Client: My target is a YbjN domain-containing protein from the PVC group of bacteria. The site spans helices and loops, with hydrophobic side chains bordered by charged ones.

The target sequence is: MNTASLNLLKELLVSKGYQCAGFDELNQNLEVIIDTDSHQRIWKVILCPTIQLLAEEKETNFLQIFLSFPYTFETKAIPDLSRLLLLLNKTLLFPAFGLSENEGIIYYRHTLYCENGVIPKALTRTIIGVLSLYIDSLSYMIEAVASGRQGVQEVLEDALKTDEAAA

My starting minibinder, 83 residues long, is: MSEVIEKAKKLLKAISNSNGGYYKGIKKKYDKFSKEDKDEKIKQINETLLFLNGLLDTANKEERAIIKAVMKSFVKILLILIN

Predicted complex (target, then binder):
Amino acid sequence: MNTASLNLLKELLVSKGYQCAGFDELNQNLEVIIDTDSHQRIWKVILCPTIQLLAEEKETNFLQIFLSFPYTFETKAIPDLSRLLLLLNKTLLFPAFGLSENEGIIYYRHTLYCENGVIPKALTRTIIGVLSLYIDSLSYMIEAVASGRQGVQEVLEDALKTDEAAA
Amino acid sequence: MSEVIEKAKKLLKAISNSNGGYYKGIKKKYDKFSKEDKDEKIKQINETLLFLNGLLDTANKEERAIIKAVMKSFVKILLILIN
């Protein structure tokens, strides 16, 4: 994968109104601020090209679409949070959410295979747009469980209330 | 676009007028579905979400808000289908 393909993706995203940063000779990651309803937190996607160093003559590349949640979790909440993330992953067309106990982070990660080193720009943009939807729809539920305030069943029941109560 | 917006407004109005009963009714309906029927509905909803996501490129501010609200409603229905 080369910088030309990632630069074309950056140009596409900027043309669609995304705020992008990073990506130069020293940093091959592209940072994208995703469009969410929340203005209290910044949600950033990191687009990480990877090159398989042990690949012989086969030029295969991967693009990791990664987002770290801007909040952490209580150790006591790990069983409920893990169960919730697995349930939510069943709703995702492009999974998945995960957690890292060692780093104390909740994340989203999806990895694309870039045949012949070409980033599928339209698909990548689609996944970023749908990821914005996932965050807008699910992030408060995830935070409530991560903080230990609610259990899985309680937060799922609360999600079925109408948006009028939230207004 | 205009037909999609009209359908979306109709759905959102039905949700608003239900006094909290809309999703309970959806759950009652889908609890009677077989696993195969639930799986098919999940596929249909995800295809609808992809379609709506694509429309955001050409939506004005009002249309964008309506489309995003309907997309969130479909995510709630997905939660019902998987629970």
């Amino acid at each position: 994968m080369n910088t030309a393909s990632l630069n074309l993706l950056k140009e596409l995203l900027v043309s669609k109104g995304y705020q992008c940063a990073g990506f130069d000779e020293l940093n091959q990651n592209l940072e994208v601020i995703i469009d969410t309803d929340s203005h209290q937190r910044i949600w950033k996607v990191i687009l990480c090209p990877t090159i398989q160093l042990l690949a012989e003559e086969k030029e295969t590349n991967f693009l990791q679409i990664f987002l770290s949640f801007p909040y952490t979790f209580e150790t006591k909440a790990i069983p409920d949070l893990s169960r919730l993330l697995l349930l939510l992953n069943k709703t995702l067309l492009f999974p998945a959410f995960g957690l890292s106990e060692n780093e104390g982070i909740i994340y989203y990660r999806h990895t694309l295979y870039c045949e012949n080193g070409v980033i599928p720009k339209a698909l990548t943009r689609t996944i970023i747009g749908v990821l914005s939807l996932y965050i807008d729809s699910l992030s408060y539920m995830i935070e409530a469980v991560a903080s230990g305030r609610q259990g899985v069943q309680e937060v799922l029941e609360d999600a079925l209330k109408t948006d009028e109560a939230a207004a | 676009m205009s037909e999609v917006i009209e359908k979306a407004k109709k759905l959102l109005k039905a949700i608003s007028n239900s006094n909290g009963g809309y999703y309970k009714g959806i759950k009652k309906k889908y609890d009677k579905f077989s696993k195969e029927d639930k799986d098919e509905k999940i596929k249909q909803i995800n295809e609808t979400l992809l379609f709506l996501n694509g429309l955001l490129d050409t939506a004005n501010k009002e249309e964008r808000a309506i489309i995003k609200a309907v997309m969130k409603s479909f995510v709630k229905i997905l939660l019902i289908l998987i629970n």

Consultant: The binder meets that site mainly through its third and fourth helices. Every structure and binding effect here is computed, not measured.

Client: What about Lys68 to Asn together with Lys72 to Tyr, in the binder's fourth helix?

Consultant: Lys68 grazes the target's Asp35, Asp37 and Asp136, while Lys72 forms a salt bridge with Asp37 and rests against Asp136. The pair is predicted to be very harmful and is dropped. Asn68 has no stable partner, and Tyr72 lies against the target's Ser137. Removing positive charge beside an acidic patch is the likely cost, though neither substitution can be blamed alone.

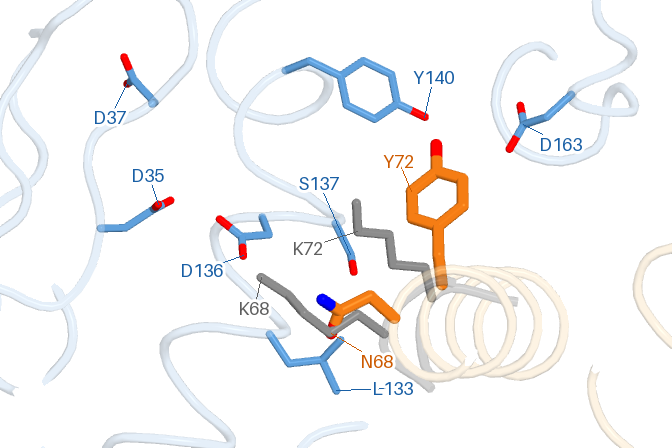
Lys68 to Asn and Lys72 to Tyr, with old side chains gray, new ones orange, and target residues including Asp35, Asp37 and Ser137 blue. Here and below, any dashes link polar atoms that lie close in one sampled model; the text goes by what most predictions agree on, which may be fewer bonds.

Client: And Leu79 to Ile, further along that helix?

Consultant: Leu79 sits against the target's Leu138. This substitution is predicted to be harmless, but brings no gain and is not kept. Ile79 meets the same leucine, so a similarly sized hydrophobic side chain apparently does the same job.

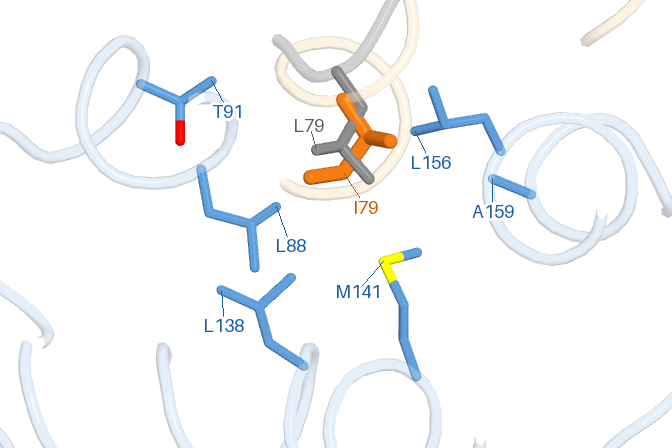
Leu79 to Ile, with target residues including Leu88, Leu138 and Met141.

Client: What happens with the binder's Lys76 to Val?

Consultant: From the fourth helix, Lys76 touches the target's Ala159, hydrogen-bonds to the Lys161 backbone and forms a salt bridge with Asp163. Valine is expected neither to help nor to hurt, so the starting design stays. Val76 only brushes Ala159 and Thr162, but the binder's Ile15 and the backbones of Tyr22 and Tyr23 now engage Asp163, which may compensate.

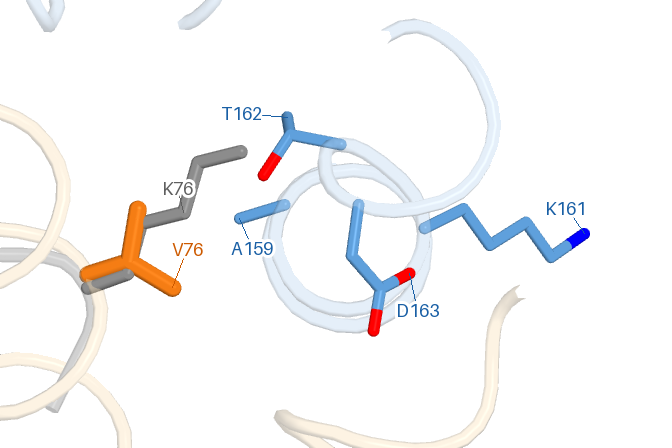
Lys76 to Val, with the target's Ala159, Lys161, Thr162 and Asp163.

Client: How about its neighbor, Val75 to Ala?

Consultant: Val75 nestles among the target's Leu133, Ser137 and Leu138. The substitution is expected to hurt, and valine stays. Ala75 retains just a faint contact with Ser137; its methyl group is probably too small to cover the leucines.

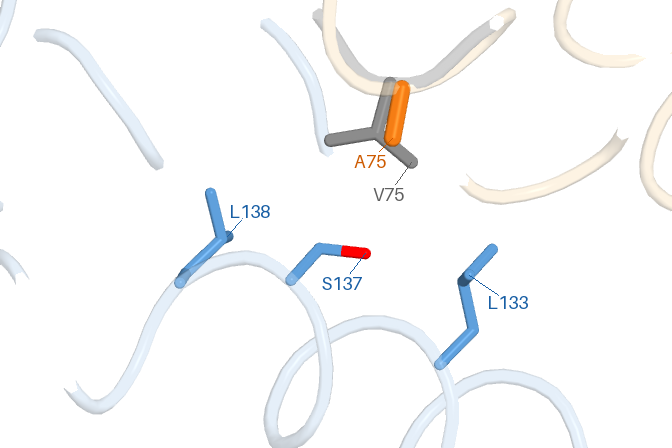
Val75 to Ala, with the target's Leu133, Ser137 and Leu138.

Client: What does Asn83 to Arg do, at the binder's tail?

Consultant: Asn83 only skims the target's Gln153 and Leu156. Arginine is predicted to be harmless, without earning a place. It just reaches Leu156, suggesting that this terminal position contributes little.

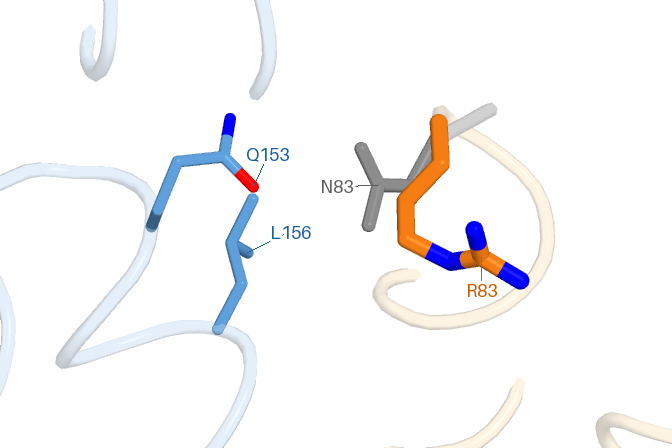
Asn83 to Arg, with the target's Gln153 and Leu156.

Client: And Lys24 to Arg, in the binder's second helix?

Consultant: Lys24 has no lasting target contact in this design. No change in binding is expected, and lysine remains. Arg24 keeps the charge and also finds no partner, which would explain the indifference.

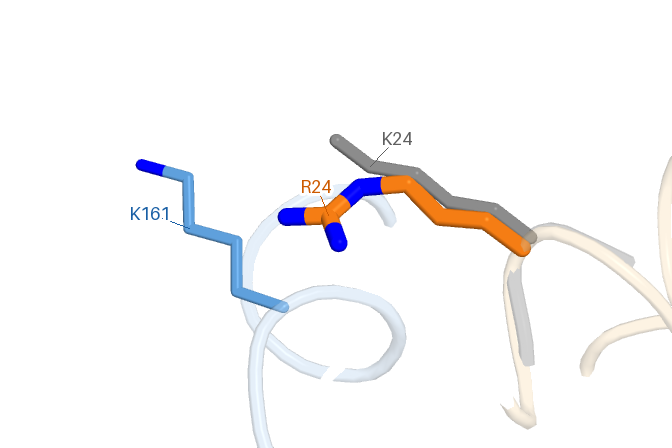
Lys24 to Arg, with the target's Lys161.

Client: Suppose the fourth helix takes both Lys76 to Arg and Leu79 to Val?

Consultant: Lys76 engages the target's Ala159, Lys161 and Asp163, and Leu79 touches its Leu138. Together the substitutions are predicted to be helpful, making this the best design so far. Arg76 keeps the Ala159 contact and the hydrogen bond to the Lys161 backbone, but lacks the salt bridge. Val79 meets the target's Met141 instead of Leu138. A smaller side chain may let the helix settle better, although either substitution could be responsible.

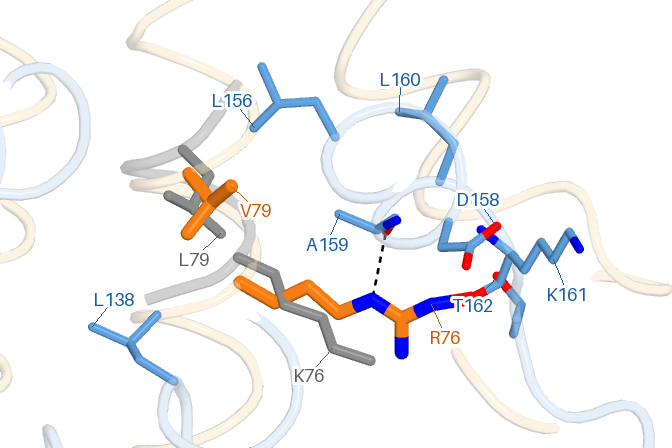
Lys76 to Arg and Leu79 to Val, with target residues including Leu138, Ala159 and Lys161.

Client: Building on that, what about Leu50 to Met in the third helix?

Consultant: Leu50 leans on Leu93 in a target loop. Methionine is predicted to be harmful and is rejected. It keeps Leu93 and adds the target's Phe94 and Thr126, while the binder's Ile82 gains the target's Lys90. However, the binder's Tyr23 and Val79 lose their partners, Thr162 and Met141. The longer side chain may shift the binder, trading distant contacts for local ones.

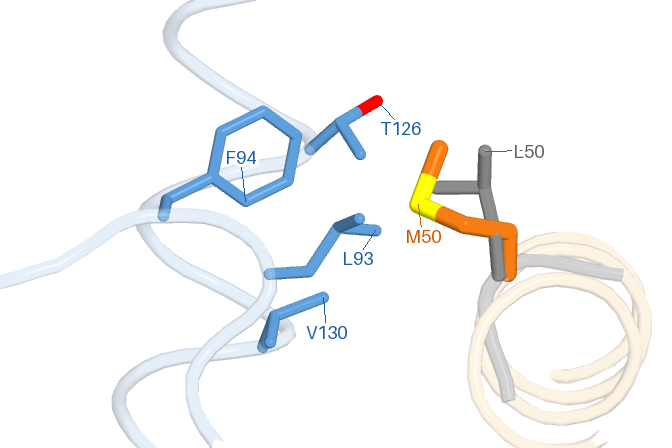
Leu50 to Met, with the target's Leu93, Phe94, Thr126 and Val130.

Client: What if Leu50 to Met comes with Asn46 to Tyr, in the same helix?

Consultant: Both original residues touch the target's Leu93, and Asn46 also hydrogen-bonds to its Thr91 backbone. Compared with the best design so far, this combination is expected to hurt, so neither is kept. Tyr46 preserves the hydrogen bond and lies against Thr91 and Leu93, while Met50 moves to the target's Thr126. Despite some gains elsewhere, contacts with the target's Thr162, Met141 and Leu88 disappear. That resembles methionine alone, suggesting that tyrosine does not repair the fit.

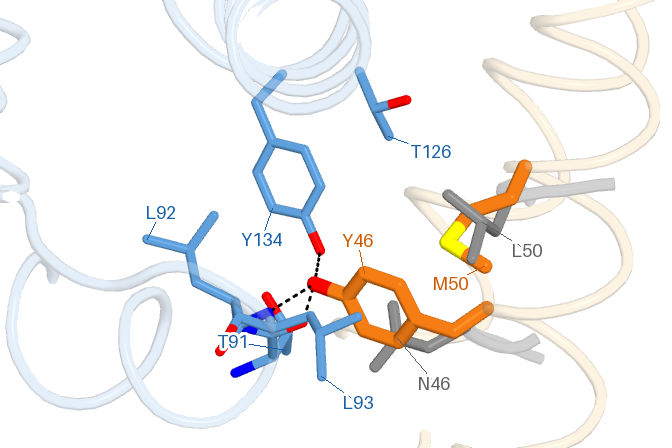
Asn46 to Tyr and Leu50 to Met, with target residues including Thr91, Leu93 and Thr126.

Client: How does the binder's Lys72 to Ala fare?

Consultant: Lys72 still pairs with the target's Asp37 and lies against Asp136. Alanine here is predicted to be harmful, so lysine is retained. Ala72 merely grazes the target's Leu133 and Ser137. This isolates position 72 and suggests that a long, positive side chain matters beside those aspartates.

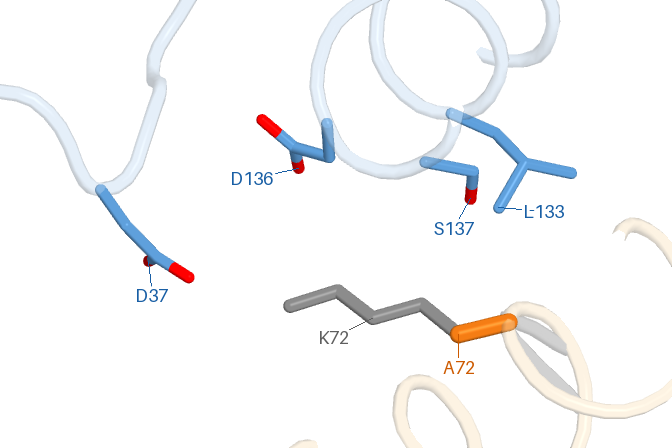
Lys72 to Ala, with the target's Asp37, Leu133, Asp136 and Ser137.

Client: And Leu49 to Tyr, in the third helix?

Consultant: Leu49 rests on the target's Leu133. The substitution is expected to hurt badly and is discarded. Tyr49 reaches the target's Val130, Leu133 and Tyr134, but the binder's Asn46 loses its hydrogen bond to Thr91, Val75 loses Leu133, and Val79 loses Met141. The bulky ring probably wedges the surrounding surfaces apart.

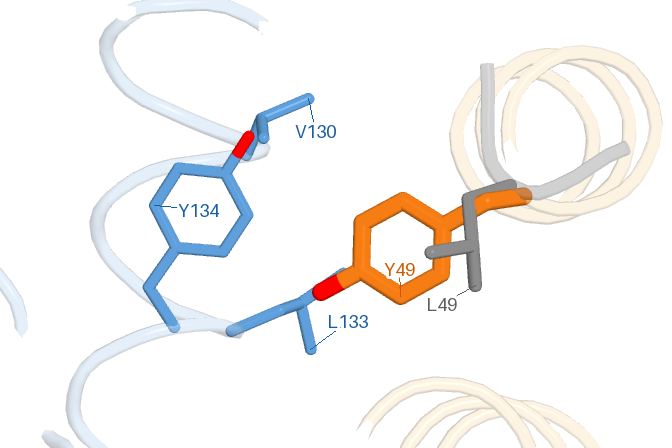
Leu49 to Tyr, with the target's Val130, Leu133 and Tyr134.

Client: What about Val79 to Met, in the fourth helix?

Consultant: Val79 touches the target's Met141. This substitution is predicted to be harmful, so valine stays. Met79 spreads across the target's Leu88, Thr91 and Leu138; the binder's Asn53 gains Gly129, but its Ile82 loses Leu88. A long, flexible side chain may compete with its neighbor for space and cost more to hold still.

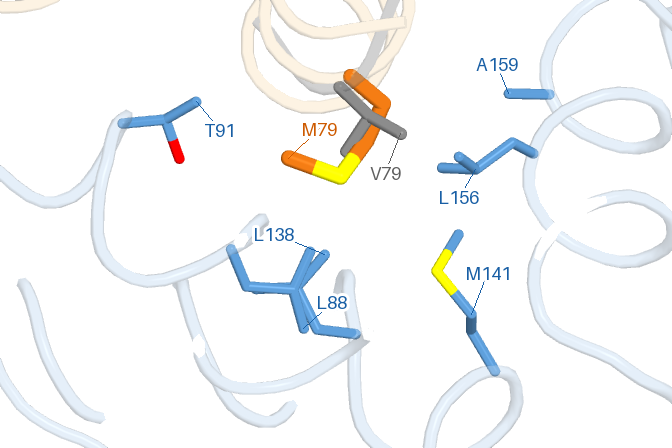
Val79 to Met, with target residues including Leu88, Thr91, Leu138 and Met141.

Client: How about Leu49 to Ile?

Consultant: The binder's Leu49 again starts against the target's Leu133. Isoleucine is expected to help and joins the best design so far. Ile49 only brushes Leu133, while the binder's Ile42 gains contact with the target's Thr91. Taken with the tyrosine result, this suggests that a side chain projecting less far lets the third helix seat better.

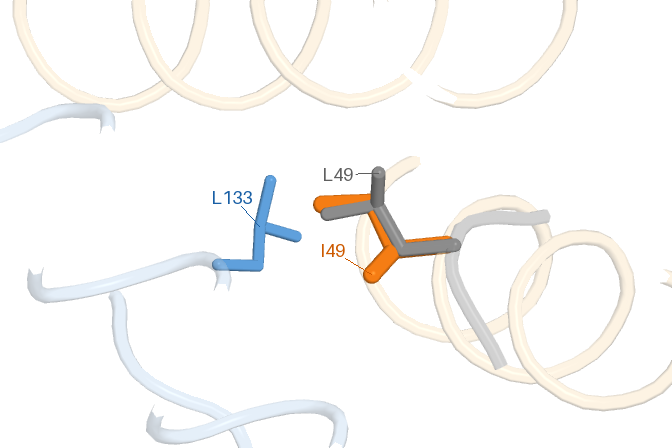
Leu49 to Ile, with the target's Leu133.

Client: And Ile82 to Gly, at the end of the fourth helix?

Consultant: Ile82 lies against the target's Leu87 and Leu88. Removing that side chain is predicted to be helpful, and glycine is carried forward. The Gly82 backbone hydrogen-bonds to the target's Lys90, and the binder's Leu78 gains a backbone hydrogen bond to Thr91. Also on the binder, Val79 switches from Met141 to Leu88, and Lys24 reaches Leu160. Glycine's small size and flexibility plausibly let the helix end approach more closely.

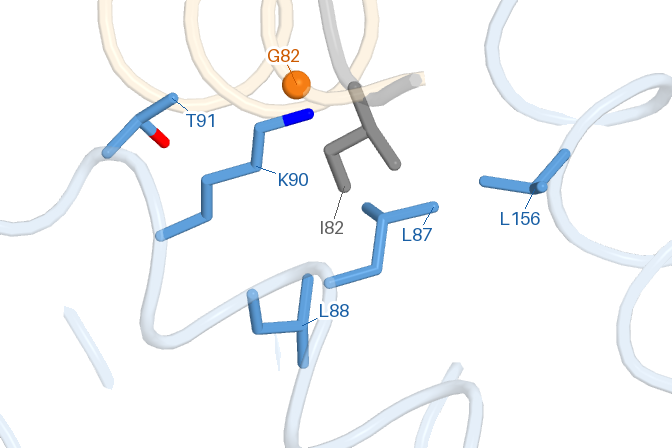
Ile82 to Gly, with target residues including Leu87, Leu88, Lys90 and Thr91.

Client: What does Asn53 to Arg do, in the third helix?

Consultant: Asn53 lightly touches the target's Thr126, Gly129 and Val130. Arginine is predicted to be harmless but no improvement, so it is left out. Arg53 sits more firmly on Gly129 and Val130, yet brings positive charge near the target's Arg125. The binder's Leu50 also loses Phe94, and its Lys68 loses a salt bridge with Asp35. Gains and losses seem to cancel.

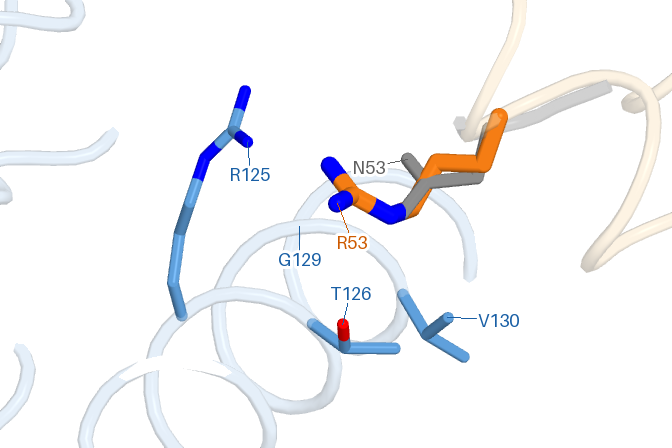
Asn53 to Arg, with the target's Arg125, Thr126, Gly129 and Val130.

Client: Which design comes out best overall?

Consultant: The one combining Leu49 to Ile, Lys76 to Arg, Leu79 to Val and Ile82 to Gly. It is predicted to be far better than the start, with a confidently modelled interface.

Its sequence is: MSEVIEKAKKLLKAISNSNGGYYKGIKKKYDKFSKEDKDEKIKQINETILFLNGLLDTANKEERAIIKAVMKSFVRILVILGN

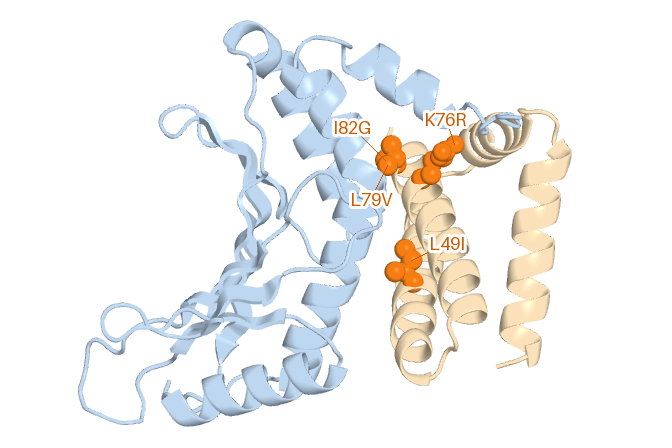
The final complex, with the target pale blue, the binder pale orange and side chains that differ from the start as orange spheres.

Client: So what does this target want from a binder?

Consultant: The predictions favor a hydrophobic center with matching charges around it. The binder's Val75 covers the target's Leu133 and Leu138, with Met71 alongside, while its Asn46, Leu50 and Leu78 hold the target's Thr91 to Phe94 stretch. The binder's Lys68 and Lys72 supply positive charge to Asp35 and Asp37, and its Arg76 bonds to the Lys161 backbone, though that position tolerates change. The binder's Asp57 pairs with Lys16 and Arg125, and its Tyr23 and Ile80 cover Leu160, but no substitution tests these.

They also favor compact hydrophobic residues at binder positions 49 and 79, and glycine at 82. They argue against shrinking Val75, removing Lys72's charge, or placing tyrosine at 49 or methionine at 50 or 79. A side chain that touches more of this target can still weaken predicted binding, so judge each substitution by what happens across the whole interface.